Side-chain replacements in an antibody against a DUF2513 protein

The starting design was an antibody Fv, a pair of heavy-chain and light-chain variable domains, set against the strands, loops and a neighbouring helix of a DUF2513 domain-containing protein from Bacillota. All structures and outcomes here are model predictions, and experiments might show something different. Residues are numbered sequentially along each chain, not by an antibody numbering scheme.

Target sequence: MKLNNDCVRDILLTLEEICTYDSSFSYDMDNDKPHLLTPYTHDEILYHVNQCRMANLIIDVHFYDGGDSFDIGDLSPSGHQYLANIRSDKIWNKTKKVASEIGVNSLSAMTQISTQIISSIIKSHFGLA

Starting design: VH: QVQLQQSGPGLVKPSGTLSLTCAVSGASISDSDYWSWVRQSPGRGLEWIGGIERGGFIFYSPSLKSRVTMSVDQPKNQFSLHLTSVTAADTAVYYCAREYKKEEYWGQGTLVTVSS VL: DIQLTQSPSSLSVSVGDRVTITCRASQAIKKFLAWYQQKPGKAPKLLLYAANTLQSGVPSRFSGSGSGTDFTLTISSLQPEDFATYYCQHYGEGYFFGGGTKVEIK

The two are predicted to dock like this:
Amino acid sequence: MKLNNDCVRDILLTLEEICTYDSSFSYDMDNDKPHLLTPYTHDEILYHVNQCRMANLIIDVHFYDGGDSFDIGDLSPSGHQYLANIRSDKIWNKTKKVASEIGVNSLSAMTQISTQIISSIIKSHFGLA
Amino acid sequence: QVQLQQSGPGLVKPSGTLSLTCAVSGASISDSDYWSWVRQSPGRGLEWIGGIERGGFIFYSPSLKSRVTMSVDQPKNQFSLHLTSVTAADTAVYYCAREYKKEEYWGQGTLVTVSS
Amino acid sequence: DIQLTQSPSSLSVSVGDRVTITCRASQAIKKFLAWYQQKPGKAPKLLLYAANTLQSGVPSRFSGSGSGTDFTLTISSLQPEDFATYYCQHYGEGYFFGGGTKVEIK
């Protein structure tokens, strides 16, 4: 399945909204989806949860019932950092545009691009670039 | 009815390789969510060795990962454990386990003794 | 690694007694805790997962509670078939078992 970066971002936003010291995210395909995940099919959510895990953006992931349900414990520290970079629609849209222009579509590339966009904004704010 | 049948040698020499196989009957191995190996000894109790998720992602216990490999043989409907460089501390009853639809299925257990 | 400490290590009890077993995690694990029952010569059997979710086919006299670091398994009225060893397990980035609690006939 082709990586859908919007699905990844919406998964991370959902975790930030739900996960606390004592709570985790539980998903079941037979229940109502969280509001940010309604645009995505079950297969798309499952695929991108696994992509987030392999990229170390989320922790304590467990799949049940052939993937019909799963648990996610929380964002990782790297997941929090990436989400902080891309939470803003302005930065997110610019990150996707840059990735498209250079022809890359990987989570590591998106992380690097978003970091460079933030660095560039910081330099411009202080008159360094 | 789903059954897990374990096989492999019950006696292994020190520094040798422990090799166990778990055969699944009554279900396809490709339908499972998770396969794992667990061992039990009087000194350490129950200890998870590692597991294989649906889709082939493999996890190993940090304390054993340098010596352990696991694999799935879909045509034979089996999954296997290999533990290298064994010592007397690896003497235990070894169990295979399978998860499907939040149900767990366990093998009968195999006592493996590491002795010269 | 996460360490799970069970208490007590053993119990001598009678049929009909209320049994409470505790499990303490070395760090917060939310509700990623399972309880297993094991009888001599048999493989472990899953009783509860997610701290308090009863496995299919497990009698309602078994219940679990807790979140974070402190968890309990309760048997409301012990039956003859409940004499066994009980283990807690955390299932997170790795899988870790407690030391077990042996429940014996008094």

The heavy chain lay along the target's Tyr64, Asp65 and Gly66, and heavy-chain Glu53 formed a salt bridge with the target's Arg53. The light chain's first binding loop met the target around Thr20 to Ser24 and Asp71 to Asp74, while its third ran beside the target's Ile59, Asp60 and His62. Each trial was built on the running best and compared with it.

Trial 1 made four light-chain replacements: proline in place of Lys30, valine in place of Phe32, aspartate in place of Gly92 and leucine in place of Tyr95. The modelled interface deteriorated sharply, and no reliable binding arrangement emerged. Lys30 had formed a salt bridge with the target's Asp74 and hydrogen bonds to the backbone of its Thr20, Ser23 and Gly73, none of which a proline side chain can make. Valine also offers less surface than the Phe32 ring, which had covered the target's Ser24, Asp60, Asp71 and Gly73. Either loss could have mattered, as could the other replacements.

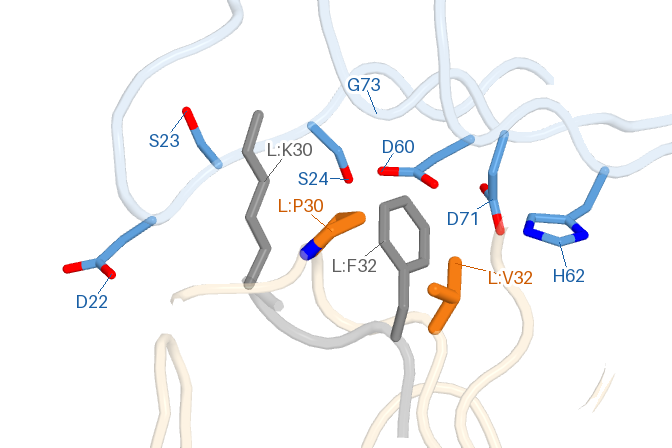
Light-chain proline in place of Lys30 and valine in place of Phe32, laid onto the earlier pose near target Ser23, Asp60 and Gly73, with old side chains gray, new ones orange and target residues blue. These views use one predicted model apiece and draw its polar contacts as dashes; the text counts only contacts that most of the models share.

Trial 2 put aspartate in place of light-chain Glu93. The modelled interface improved greatly, and this became the running best. Glutamate had rested against the target's Ile59 and used its own backbone to hydrogen-bond with the target's Asp60. Aspartate kept that bond and added one from its side chain to the Asp60 backbone. Both acids sat near the like charge of Asp60, so the gain probably came from geometry: being one carbon shorter placed the carboxylate where it could accept a hydrogen bond.

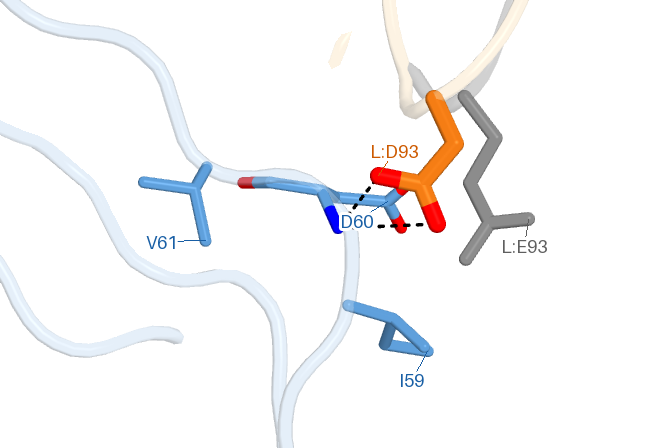
Aspartate in place of light-chain Glu93, beside target Ile59, Asp60 and Val61.

Trial 3 tested phenylalanine in place of heavy-chain Arg54, and the modelled interface deteriorated markedly. Arginine had leaned on the target's Gly66, whereas the ring also reached its Leu46, Phe63 and Gly67, a reasonable setting for an aromatic group. Elsewhere, however, light-chain Tyr91 lost its hold on the target's His62, which instead bonded to heavy-chain Glu99 and light-chain Tyr95. That rearrangement may have outweighed the added local contact.

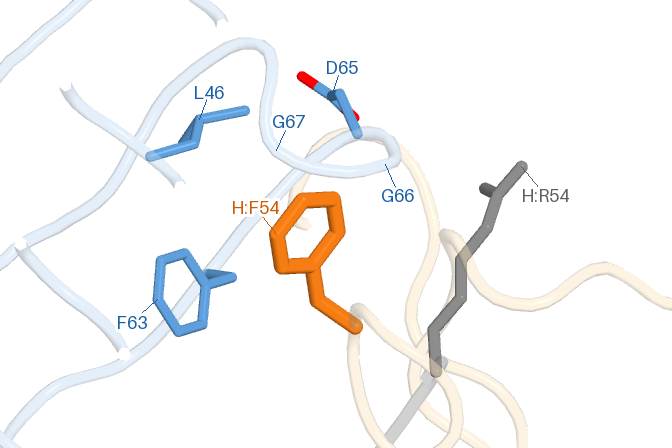
Phenylalanine in place of heavy-chain Arg54, with target Leu46, Phe63, Gly66 and Gly67.

Trial 4 combined asparagine in place of heavy-chain Asp33 with glutamate in place of light-chain Asp93. A large deterioration followed, leaving the modelled interface without a dependable pose. Asp33 had hydrogen-bonded to the backbone of the target's Asp65 and Gly66, and a neutral amide is generally a weaker acceptor than a carboxylate. The glutamate also undid the gain of trial 2, so asparagine cannot be judged separately.

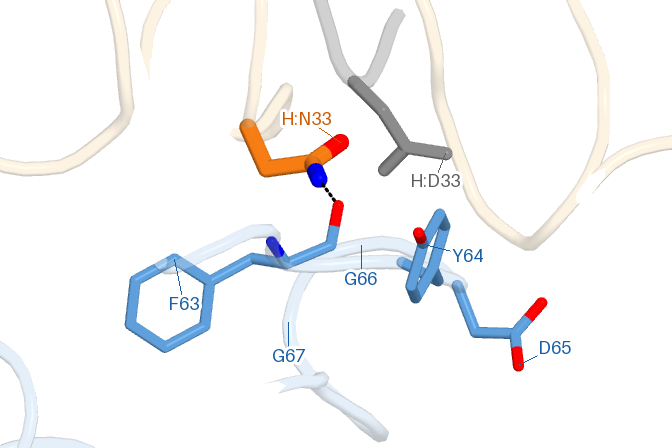
Asparagine in place of heavy-chain Asp33, near target Tyr64, Asp65 and Gly66.

Trial 5 placed threonine at the same heavy-chain position, in place of Asp33, with no other replacement. The modelled interface deteriorated severely. Threonine only grazed the target's Phe63, Tyr64, Gly66 and Gly67 and made neither of the backbone hydrogen bonds, and light-chain Tyr91 lost its bond to the target's His62. Aspartate's bonds to this loop were apparently worth more than any repulsion from the target's nearby Asp65.

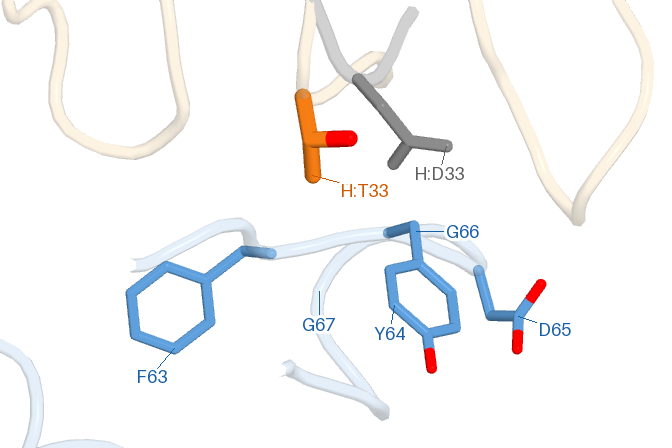
Threonine in place of heavy-chain Asp33, beside the target stretch from Phe63 to Gly67.

Trial 6 introduced asparagine in place of light-chain Gly92. The modelled interface deteriorated so far that the antibody could not be placed with confidence. Glycine had only brushed the target's Asp60 and His62, but it sat between light-chain Tyr91 and Asp93, both hydrogen-bonded to the target. A side chain there may crowd the interface or disturb a backbone shape that glycine adopts easily.

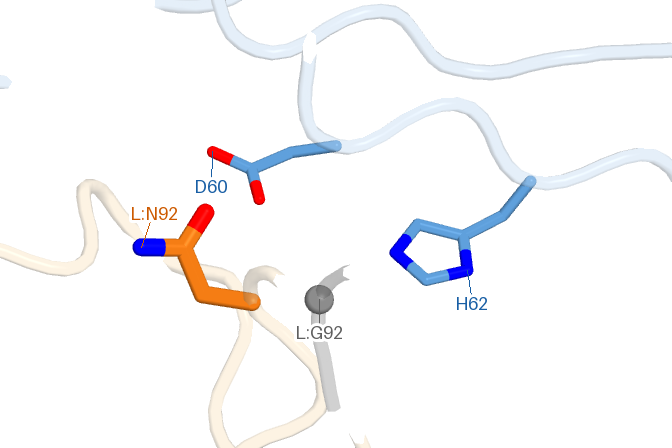
Asparagine in place of light-chain Gly92, near target Asp60 and His62.

Trial 7 put leucine in place of Trp35, threonine in place of Ile58 and arginine in place of Lys102 in the heavy chain, with isoleucine in place of light-chain Gly94. The modelled interface deteriorated. Only position 102 touched the target consistently, and arginine kept lysine's contact with the target's Tyr64 while adding a hydrogen bond to its Ser69. Meanwhile heavy-chain Asp33 lost its backbone partners. One possible reading is that removing the bulky Trp35 unsettled that loop, although no replacement was isolated.

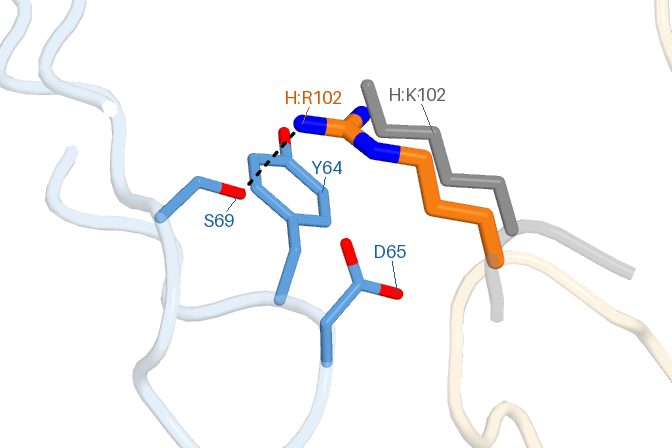
Arginine in place of heavy-chain Lys102, with target Tyr64, Asp65 and Ser69.

In trial 8, threonine stood in place of light-chain His90. The result was a steep deterioration of the modelled interface, with no trustworthy pose. Histidine had made no lasting contact with the target, so the contacts do not explain this. It may have supported the third light-chain loop from within.

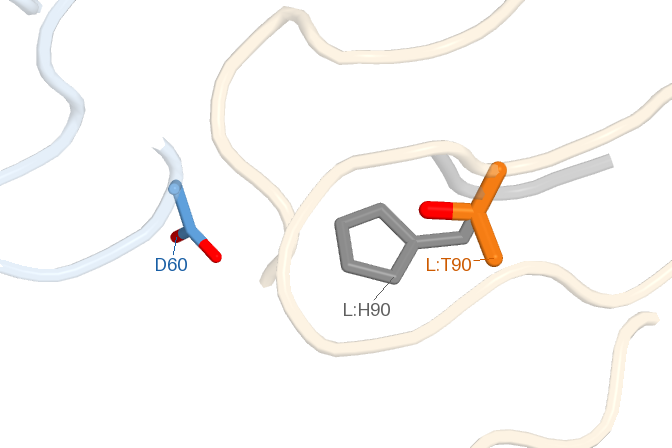
Threonine in place of light-chain His90, with target Asp60.

Trial 9 paired glycine in place of Ala28 with serine in place of Asp93, both in the light chain, and the modelled interface deteriorated. Without alanine's methyl group, position 28 hardly reached the target's Tyr21. Serine kept the bond from its own backbone to the target's Asp60 but lacked aspartate's side-chain bond. Both losses may have contributed, and removing a like charge did not make up for them.

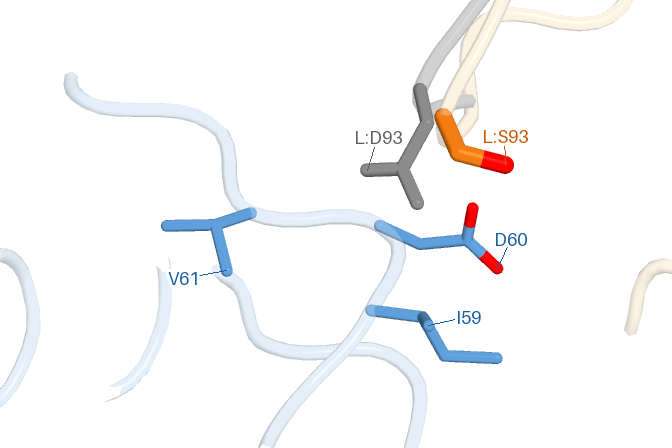
Serine in place of light-chain Asp93, beside target Ile59, Asp60 and Val61.

Trial 10 used arginine in place of Lys30 and tyrosine in place of Phe32 in the light chain. The modelled interface deteriorated greatly, and no convincing pose remained. These replacements preserve charge and aromatic character, but both add bulk. Lysine's compact ammonium group had sat among several target backbone oxygens and the target's Asp74, where a broad, flat guanidinium might not fit. Tyrosine's hydroxyl might likewise have lacked room near the target's Asp60 and Gly73.

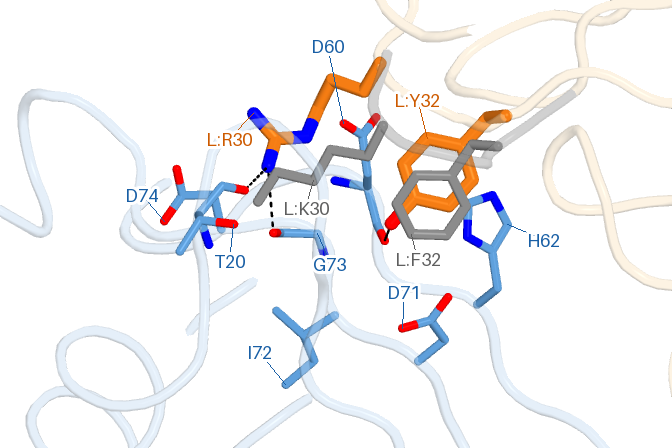
Light-chain arginine in place of Lys30 and tyrosine in place of Phe32, near target Thr20, Asp60, Gly73 and Asp74.

Trial 11 put arginine in place of Glu53, glycine in place of Arg54 and serine in place of Phe57 in the heavy chain, plus histidine in place of light-chain Gly92. The modelled interface deteriorated heavily and gave no secure pose. The new arginine put a positive charge where an acid had paired with the target's Arg53, and serine removed a ring that had rested on the target's Arg53 and Met54. Since light-chain Gly92 was lost too, several explanations fit.

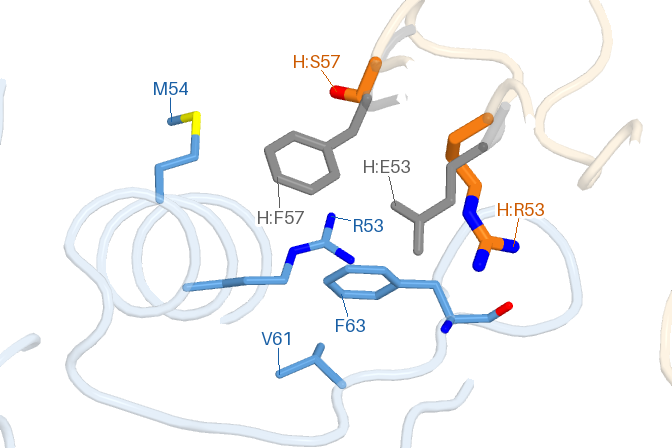
Heavy-chain arginine in place of Glu53 and serine in place of Phe57, laid onto the earlier pose near target Arg53 and Met54.

Trial 12 joined heavy-chain threonine in place of Glu53 and leucine in place of Phe59 with light-chain serine in place of Gly92 and glutamate in place of Asp93. Again the modelled interface deteriorated sharply, and the pose was uncertain. Threonine could not form the salt bridge to the target's Arg53, which Phe59 had only skimmed. The light-chain replacements revisited two positions already shown to be sensitive, so the cost cannot be apportioned.

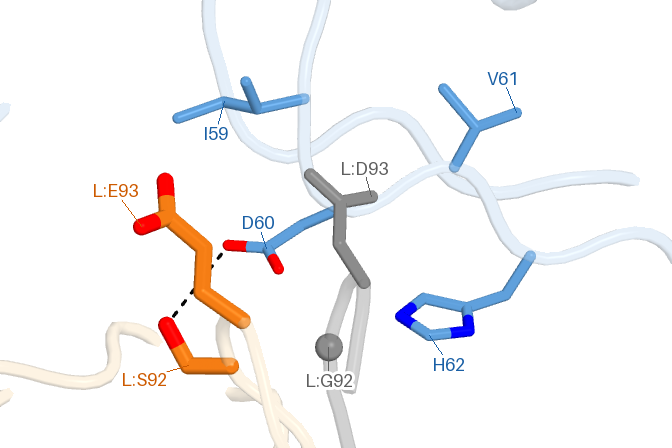
Light-chain glutamate in place of Asp93 and serine in place of Gly92, beside target Ile59, Asp60 and His62.

Trial 13 brought aspartate in place of Glu53, phenylalanine in place of Arg54 and arginine in place of Lys102 in the heavy chain, with valine in place of light-chain Ala51. The modelled interface improved, and all four were carried into the running best. Aspartate kept the salt bridge to the target's Arg53, arginine stayed against its Tyr64, and valine made no regular contact. Phenylalanine met the same target residues as in trial 3, but this time light-chain Tyr91 held on to the target's His62, and light-chain Phe32 and Tyr95 closed against that histidine as well. The target's Asp22 also traded light-chain Ser67 for the Gly68 backbone as its hydrogen-bond partner. The ring's value thus seemed to depend on the accompanying replacements, perhaps the shorter acid next door.

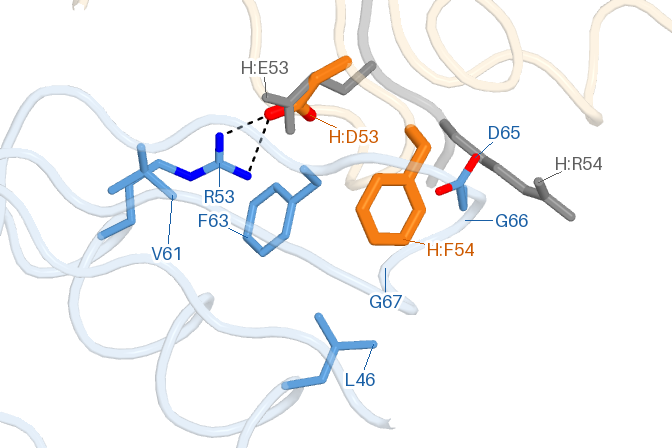
Heavy-chain phenylalanine in place of Arg54 and aspartate in place of Glu53, with target Leu46, Arg53, Phe63 and Gly66.

Trial 14 tried proline in place of Asp93 and threonine in place of Tyr95 in the light chain. The modelled interface deteriorated substantially. Proline, which has neither a backbone NH nor a polar side chain, touched the target's Asp60 without hydrogen-bonding to it. Threonine fell short of the target's His62, a bond from the light-chain Gly92 backbone to that histidine vanished, and light-chain Lys30 lost some contact. The loop probably lost its hold at both positions.

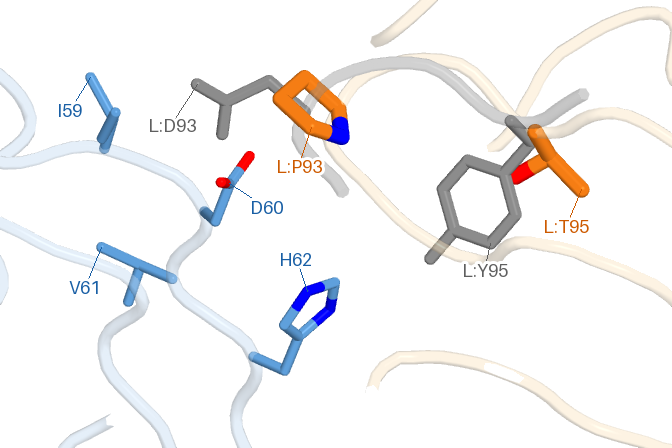
Light-chain proline in place of Asp93 and threonine in place of Tyr95, near target Asp60 and His62.

Trial 15 set glutamine in place of Asp33, methionine in place of Phe59 and glutamine in place of Arg102 in the heavy chain, and asparagine in place of light-chain Asp93. The deterioration of the modelled interface was large. Positions 33 and 59 no longer engaged the target, although Gln102 still lay against its Tyr64. Asn93 kept only the bond from its own backbone to the target's Asp60. New hydrogen bonds to the target's Arg53 and His62 did not compensate, and the loss of both aspartates is the likeliest explanation.

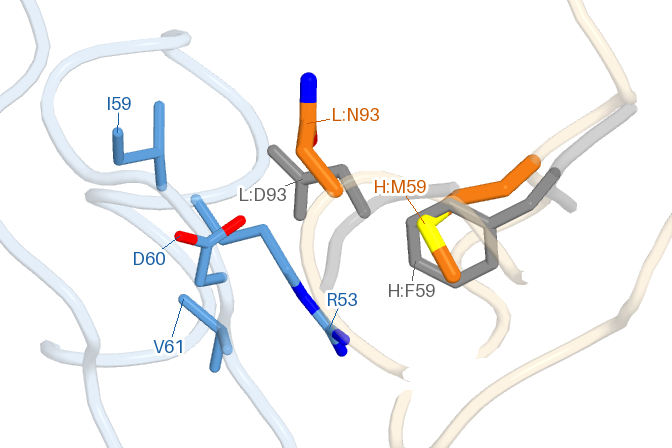
Asparagine in place of light-chain Asp93 and methionine in place of heavy-chain Phe59, with target Arg53, Ile59 and Asp60.

Trial 16 combined tryptophan in place of heavy-chain Phe54 with isoleucine in place of light-chain Gly94. The modelled interface improved, and both entered the running best. Tryptophan covered the same target residues, Leu46, Phe63, Gly66 and Gly67, presumably more fully with its larger ring. Isoleucine stayed clear of the target, but its neighbour Asp93 gained a hydrogen bond to the target's Val61 backbone, while light-chain Gly92 lost its bond to the target's His62. Better burial, a reshaped loop or both could account for the gain.

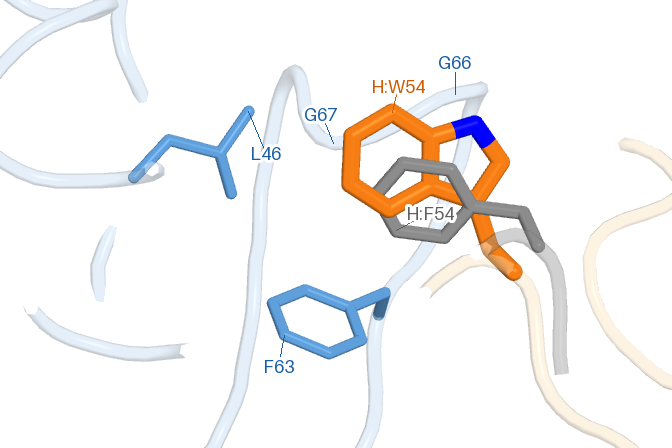
Tryptophan in place of heavy-chain Phe54, against target Leu46, Phe63, Gly66 and Gly67.

That design was the overall best, with a confidently modelled interface much improved over the start. It carried heavy-chain Asp53, Trp54 and Arg102, and light-chain Val51, Asp93 and Ile94.

Final design: VH: QVQLQQSGPGLVKPSGTLSLTCAVSGASISDSDYWSWVRQSPGRGLEWIGGIDWGGFIFYSPSLKSRVTMSVDQPKNQFSLHLTSVTAADTAVYYCAREYKREEYWGQGTLVTVSS VL: DIQLTQSPSSLSVSVGDRVTITCRASQAIKKFLAWYQQKPGKAPKLLLYAVNTLQSGVPSRFSGSGSGTDFTLTISSLQPEDFATYYCQHYGDIYFFGGGTKVEIK

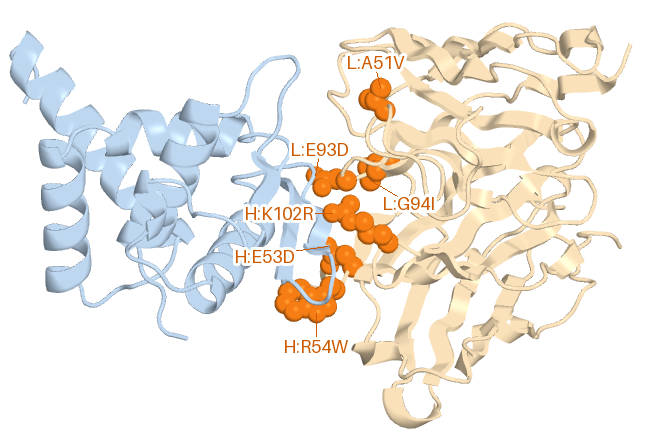
The whole final complex, with the target pale blue, the binder pale orange and the side chains that differ from the start as orange spheres.

For this target, the predictions favored short acids that hydrogen-bond to exposed backbone: light-chain Asp93 at the target's Asp60 and Val61, and heavy-chain Asp33 at its Asp65 and Gly66, despite the like charges nearby. They favored an acid at heavy-chain 53 facing the target's Arg53, a long basic side chain at heavy-chain 102 along its Tyr64 and, only in company with other replacements, a large aromatic at heavy-chain 54 over its Leu46 and Phe63. In the light chain, the preferred designs kept Lys30 reaching the target's Asp74 and nearby backbone, Ala28 against its Tyr21, and Phe32, Tyr91 and Tyr95 around its His62. The predictions argued against lengthening or neutralizing the aspartates at light-chain 93 and heavy-chain 33, enlarging light-chain Lys30 and Phe32 together, or replacing light-chain His90 or Gly92, however little those two appeared to touch the target.